The target was an acyl carrier protein from Streptomyces: MATTRRETLEDLIHWRRDLPELRAALRRHTGPATVTFTRSHAAAALERTIAGLAIPSQLAAWTQAVHFEEDVDINDNDLDLLTQFLLELSTPELFTPVTLATCQHWLVRLRSTLDG

Starting nanobody, numbered sequentially along the chain: QVQLVESGGGLVQAGDSLRLSCAASGRTDGIFAMAWFRQAPGKEREFVAAIIFRYGSTYYADSVRGRFTISKDNAKNTVNLRMNSLKSEDTAIYYCAAMTAYEDDESNDPYVKHYWGQGTQVTVSS

Predicted complex (target, then binder):
Amino acid sequence: MATTRRETLEDLIHWRRDLPELRAALRRHTGPATVTFTRSHAAAALERTIAGLAIPSQLAAWTQAVHFEEDVDINDNDLDLLTQFLLELSTPELFTPVTLATCQHWLVRLRSTLDG
Amino acid sequence: QVQLVESGGGLVQAGDSLRLSCAASGRTDGIFAMAWFRQAPGKEREFVAAIIFRYGSTYYADSVRGRFTISKDNAKNTVNLRMNSLKSEDTAIYYCAAMTAYEDDESNDPYVKHYWGQGTQVTVSS
Repeated sequence: MATTRRETLEDLIHWRRDLPELRAALRRHTGPATVTFTRSHAAAALERTIAGLAIPSQLAAWTQAVHFEEDVDINDNDLDLLTQFLLELSTPELFTPVTLATCQHWLVRLRSTLDG
Repeated sequence: QVQLVESGGGLVQAGDSLRLSCAASGRTDGIFAMAWFRQAPGKEREFVAAIIFRYGSTYYADSVRGRFTISKDNAKNTVNLRMNSLKSEDTAIYYCAAMTAYEDDESNDPYVKHYWGQGTQVTVSS
């Protein structure tokens, strides 16, 4: 099955594939495409890590890939919240280390503001 | 490779306003965010405010939200911190940080690095 840039960007924000594979595919597919990063994508990545399906260092690397991808837009209604999520988890040396506790804290934050 | 110079610090009274500036020079093309941190005597350095260049989004520590405003001068690689309604608790050395992402020559993966200024003292008397 042929993979387009949009399909690869969707796989990235849903974290459907290993990160090295996603990075390689994005370098191959350079046409115009845009996807939107949402609270649901962030929450799912946190849930994956809390469940032990990924380790915190993998979450940090995934967050960097999403944050630095220019073709990933951020949902306007959640811009400040999601850019804070992306910045803090992509540069943990300046903020808080990515741990299970950090993931749980962020998940609570993302869920509590979904209704507000 | 990035040099940061803070300015605008000084001695002010509680309730006053003050404006800090941070000018970035050198290899500035990789800067994706700039932030202010502060360190009071005997305390750990703490986050104050950040601005993310691509999105224009800003966010603040709870202790300063509503009083401080971070902004970027689009004509320069300069960010400002306008500090209103200053309190004695705001007394600290304020540090500018720049966060950069460059492509690693061999792996093509992003290489994230950050830089600090030397700091500017803000003292708020009661």

All structures were predicted, and every statement about binding rests on their computed interfaces rather than on measurement.

The first mutant had tyrosine in place of Phe32 (CDR1) and aspartate in place of Arg54 (CDR2). Phe32 had lain against target His67, Phe68 and Leu87, and Arg54 had hydrogen-bonded to the target backbone at His67 and Glu69. It ranked far worse than the starting design, which remained the template, and could not be placed reliably. Repulsion between aspartate and target Glu69 and Glu70 may have contributed.

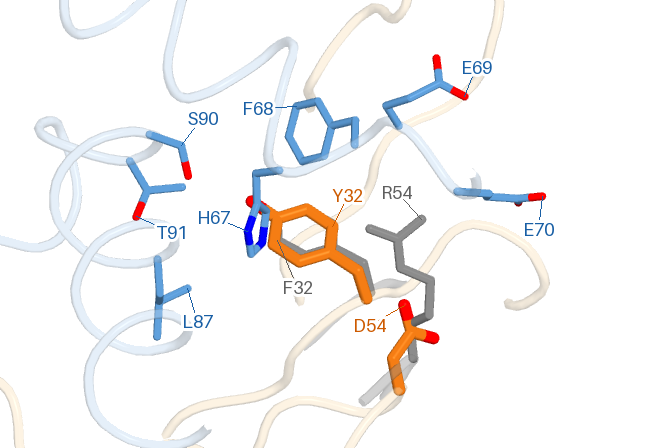
Tyrosine in place of Phe32 and aspartate in place of Arg54 (old gray, new orange), with target His67 to Glu70 and Leu87 (blue). Only one of the repeated predictions is pictured each time, with dashes for its possible hydrogen bonds; the text follows the consensus of the predictions, so the two can differ.

Lysine in place of Tyr55, which had contacted target Ile74, Leu79 and Thr83, was paired with leucine in place of Ser107, which had grazed target Arg27. The modelled interaction got weaker. Lys55 only brushed target Ile74, Leu107 had no consistent partner, and binder Ser57 lost its hydrogen bond to target Thr83. A charge probably suited this largely nonpolar patch poorly.

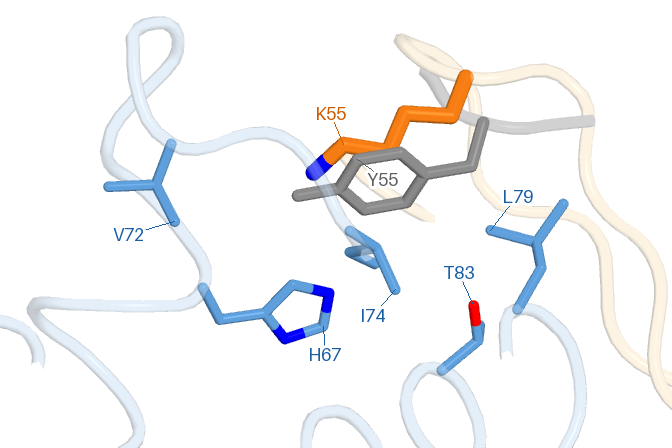
Lysine in place of Tyr55, with target Ile74, Leu79 and Thr83.

Glutamate was tried in place of Ser57, which had touched target Leu79 and hydrogen-bonded to Thr83. This was a much poorer predicted binder. No dependable docking emerged, perhaps because a longer, acidic side chain fitted badly near target Asp80.

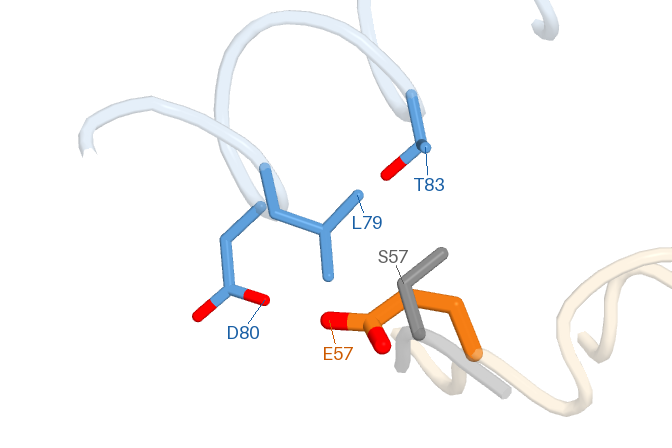
Glutamate in place of Ser57, with target Leu79, Asp80 and Thr83.

Leucine in place of Phe32 and valine in place of Tyr55 exchanged the rings lying against target Phe68 and Ile74, respectively. The mutant ranked far worse. Its position on the target was uncertain, and the smaller side chains may have left both patches underfilled.

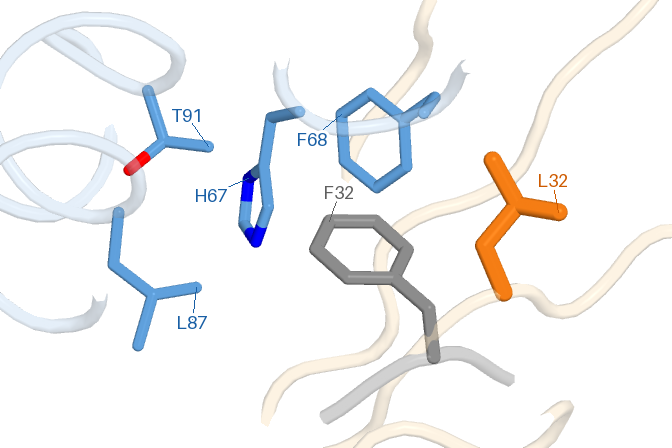
Leucine in place of Phe32, with target His67, Phe68 and Leu87.

Phenylalanine in place of Tyr55, beside target Ile74, came with alanine in place of Met99 (CDR3), which had contacted target Leu87 and Leu94. The pair was predicted to strengthen binding and entered the template. Phe55 kept the tyrosine's contacts, Ala99 only skimmed the surface, and binder Phe32 gained target Thr91. The hydroxyl and the long methionine both seemed dispensable, though neither change was tested alone.

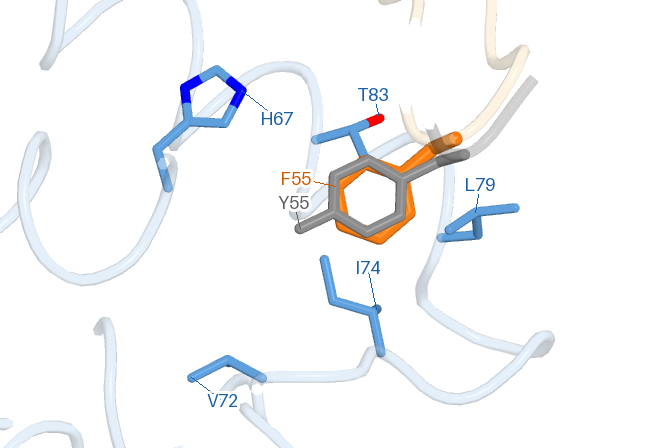
Phenylalanine in place of Tyr55, with target Ile74, Leu79 and Thr83.

Valine in place of Ile52 shortened a CDR2 side chain resting on target Leu87. This better predicted binder became the template. Val52 reached both target Thr83 and Leu87, although binder Arg54 lost a backbone hydrogen bond to target Glu70. Less bulk may have let the loop settle against the helix.

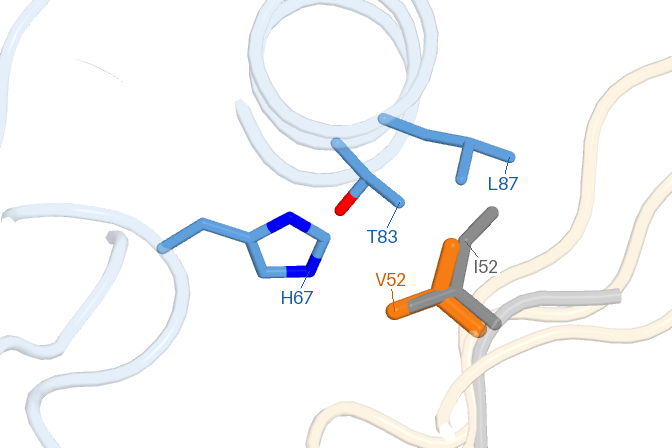
Valine in place of Ile52, with target His67, Thr83 and Leu87.

Valine in place of Phe32 and proline in place of Ala33 altered two CDR1 residues touching target Leu87. The modelled interaction got much weaker. Pro33 kept that contact, but Val32 reached only target His67 and Phe68. A shorter reach or a proline-constrained loop could have been responsible.

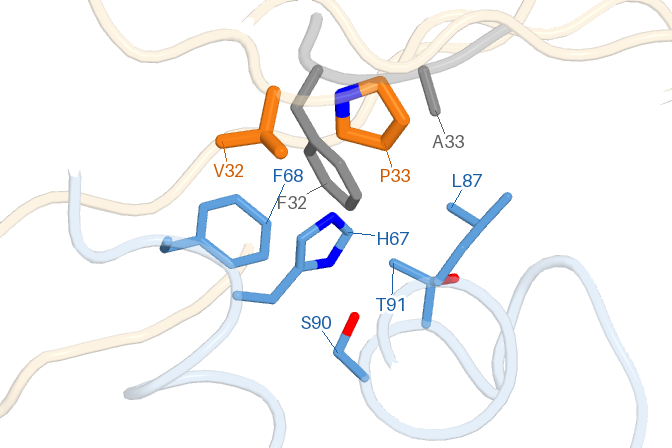
Valine in place of Phe32 and proline in place of Ala33, with target His67, Phe68 and Leu87.

Lysine in place of Arg54, then hydrogen-bonded to the target backbone at His67, Glu69 and Val72, accompanied glutamate in place of Lys113, which had no lasting contact. The mutant ranked better and became the template. Lys54 kept those bonds, added one to target Val66 and packed against His67, while Glu113 stayed off the interface. Lysine's compact ammonium group plausibly fitted the clustered carbonyls, although a contribution from Glu113 could not be excluded.

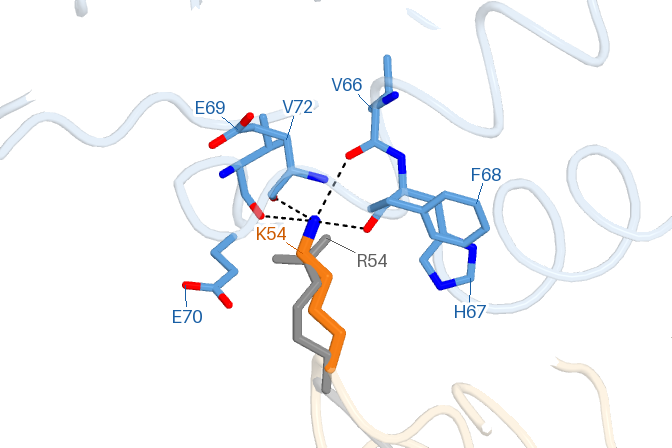
Lysine in place of Arg54, with target Val66, His67, Glu69 and Val72.

Glycine was put in place of Ala99, which had lightly touched target Thr91 and Leu94. The change was predicted to weaken binding greatly. Gly99 grazed only Leu94, and binder Tyr59 lost packing against target Thr83 and Glu88. The local contacts hardly explained so large an effect; glycine may have loosened CDR3.

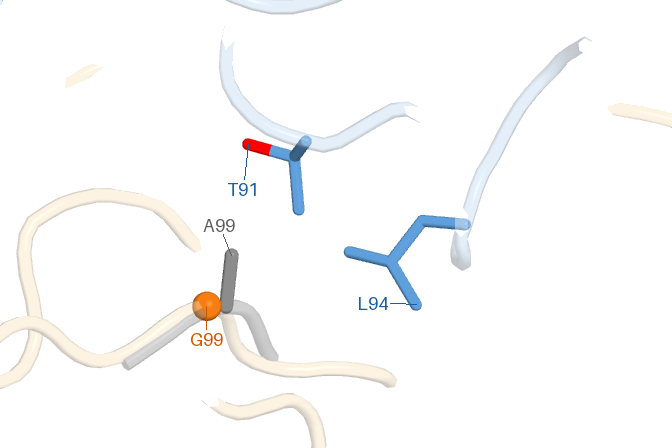
Glycine in place of Ala99, with target Thr91 and Leu94.

Aspartate in place of Phe32, which had spanned target His67, Phe68 and Leu87, was combined with threonine in place of Val112, a CDR3 neighbour of target Gln64 and Phe68. The result was a poorer predicted binder. Asp32 hydrogen-bonded to target His67 and Thr112 to target Gln64, but position 32 no longer reached Leu87. The new bonds apparently did not repay the lost nonpolar packing.

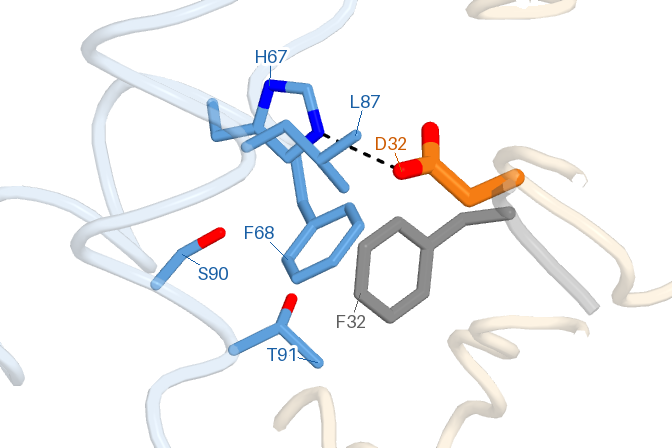
Aspartate in place of Phe32, with target His67, Phe68 and Leu87.

The next mutant had asparagine in place of Tyr59 (CDR2) and alanine in place of Val112, beside target Phe68. Tyr59 had covered target Thr83, Gln84 and Leu87 and hydrogen-bonded to Glu88. It ranked far worse than the template. Asn59 retained only Gln84 and Ala112 made glancing contacts, suggesting that too little surface was buried.

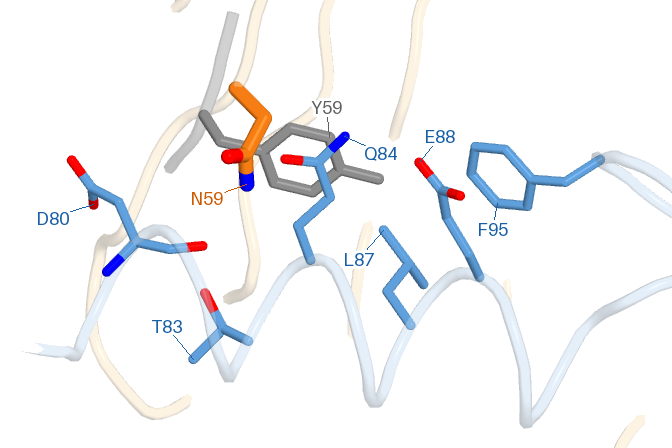
Asparagine in place of Tyr59, with target Gln84, Leu87 and Glu88.

Leucine in place of Ser57 and tryptophan in place of Tyr59 exchanged the hydrogen-bond partners of target Thr83 and Glu88. The modelled interaction got far weaker. Leu57 met target Asp80 and Thr83, and Trp59 met target Gln84 and Leu87, but both bonds disappeared. Added bulk seemed a poor substitute for the hydroxyls.

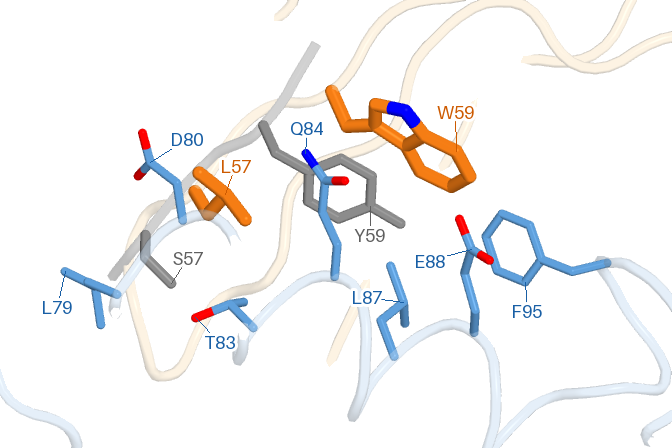
Leucine in place of Ser57 and tryptophan in place of Tyr59, with target Asp80, Thr83 and Glu88.

Tryptophan in place of Tyr59, the partner of target Glu88, was also paired with isoleucine in place of Val112, which had touched target Gln64 and Phe68. This was a much poorer predicted binder. Trp59 stayed on the helix but lost Glu88, and Ile112 lost Phe68. Either loss could have mattered.

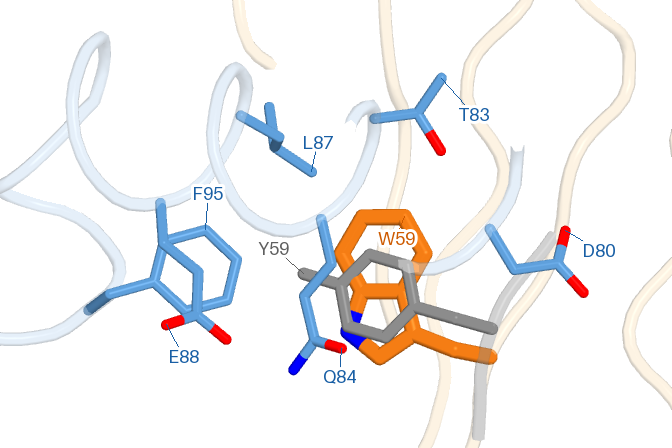
Tryptophan in place of Tyr59, with target Thr83, Leu87 and Glu88.

Arginine in place of Lys54, which had bonded to four target backbone positions, came with glutamate in place of His114, which had rested on target Glu93 and Leu94. Together they were predicted to weaken binding. Arg54 lacked the bond to target Val66, and Glu114 sat close to target Glu93, where the like charges probably repelled.

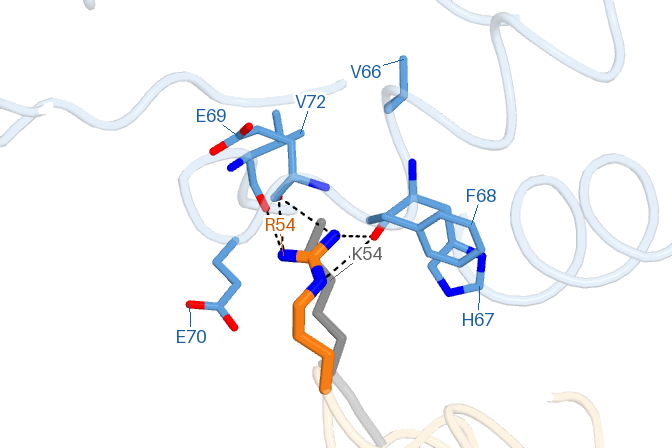
Arginine in place of Lys54, with target Val66, His67, Glu69 and Val72.

Isoleucine was tried in place of Phe55, which by then lay against target Asp73, Ile74 and Leu86. The mutant ranked far worse. No reliable binding arrangement was found, suggesting that a branched side chain could not stand in for the flat ring despite being nonpolar.

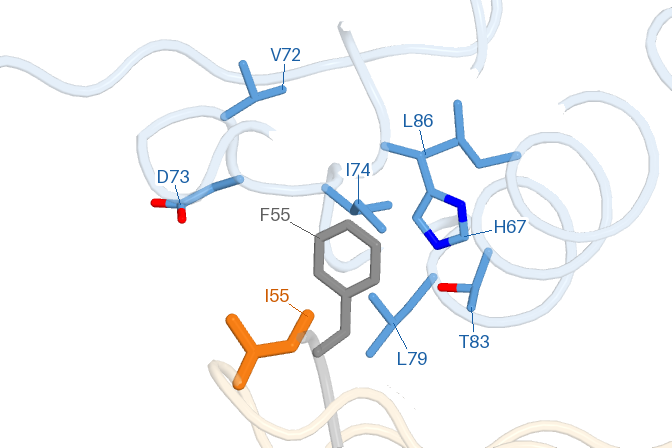
Isoleucine in place of Phe55, with target Asp73, Ile74 and Leu86.

Glycine was put in place of both Ser57, the partner of target Thr83, and Ala99, near target Leu94. The modelled interaction got much weaker. Both glycines made only faint contacts, and the bond to Thr83 vanished. Gly99 alone had already ranked far worse, so the cost of Gly57 was unclear.

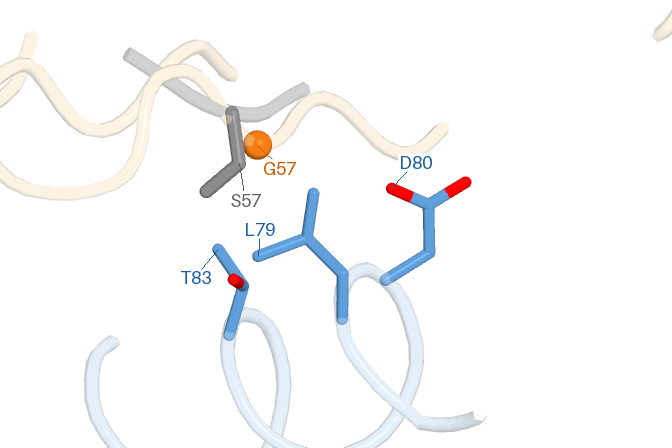
Glycine in place of Ser57, with target Leu79, Asp80 and Thr83.

Serine in place of Val52, which had contacted target His67, Thr83 and Leu87, accompanied asparagine in place of Phe55, beside target Ile74. Predicted binding was essentially unchanged, and the template was kept. Ser52 made little contact, but Asn55 hydrogen-bonded to target Thr83 while binder Ser57 switched to target Asp80. These polar bonds may have offset the lost packing.

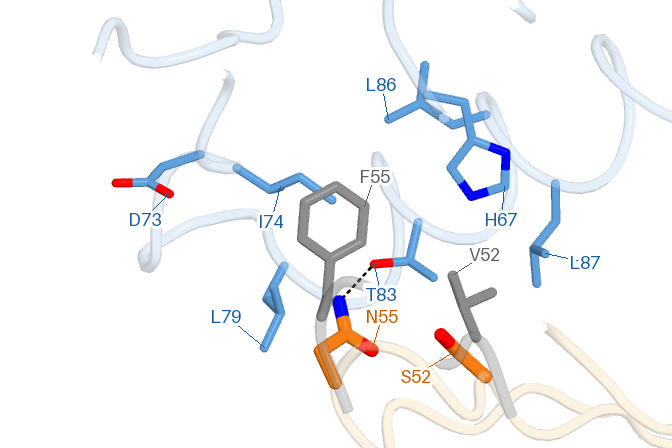
Serine in place of Val52 and asparagine in place of Phe55, with target Ile74, Thr83 and Leu87.

Methionine in place of Phe32 and tyrosine in place of Phe55 altered residues touching target Leu87 and Leu86, respectively. The mutant ranked worse. Met32 kept target His67 and Phe68 but missed Leu87, while Tyr55 shifted toward target Leu79 and Thr83 and bonded to the Val72 backbone. Reduced packing at position 32 was a plausible, though not isolated, cause.

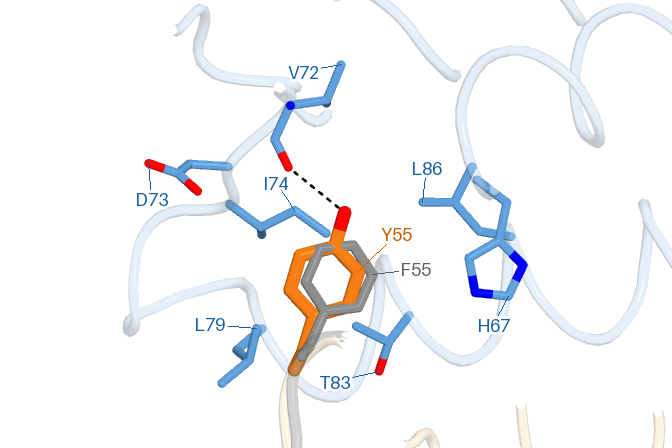
Tyrosine in place of Phe55, with target Val72, Ile74, Leu79 and Thr83.

The best design carried Val52, Lys54, Phe55, Ala99 and Glu113. It was a far better predicted binder than the start, with a confidently modelled interface.

Final sequence: QVQLVESGGGLVQAGDSLRLSCAASGRTDGIFAMAWFRQAPGKEREFVAAIVFKFGSTYYADSVRGRFTISKDNAKNTVNLRMNSLKSEDTAIYYCAAATAYEDDESNDPYVEHYWGQGTQVTVSS

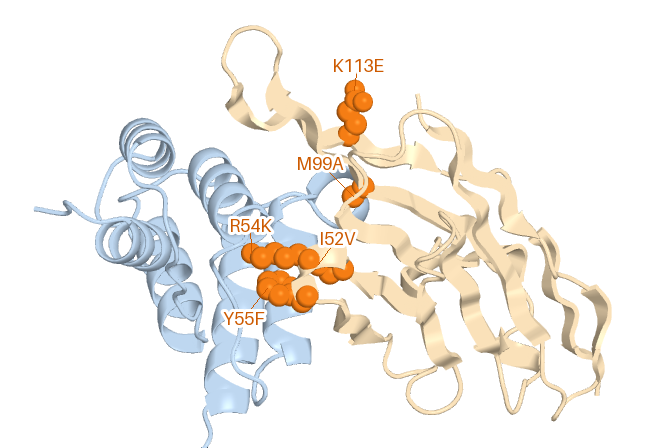
The final complex, with the target pale blue, the binder pale orange and the changed side chains as orange spheres.

Overall, the predictions favored a binder that covered target Phe68 and Leu87 with nonpolar side chains: phenylalanine at 32 and compact valines at 52 and 112. Around these, they favored hydrogen bonds from Lys54 to the target backbone between Val66 and Val72, from Ser57 to target Thr83 and from Tyr59 to target Glu88. Binder position 55 suited phenylalanine, although asparagine was tolerated alongside Ser52, and position 99 suited alanine. Binder His114 and framework Phe37, Phe47 and Trp116 covered the patch around target Leu94 and Phe95.

The clearest changes to avoid were glutamate at 57, isoleucine at 55 and glycine at 99, each tested alone. Paired changes also argued, less directly, against replacing Phe32 or Tyr59 and against acidic residues at binder positions 54 and 114, which faced target glutamates.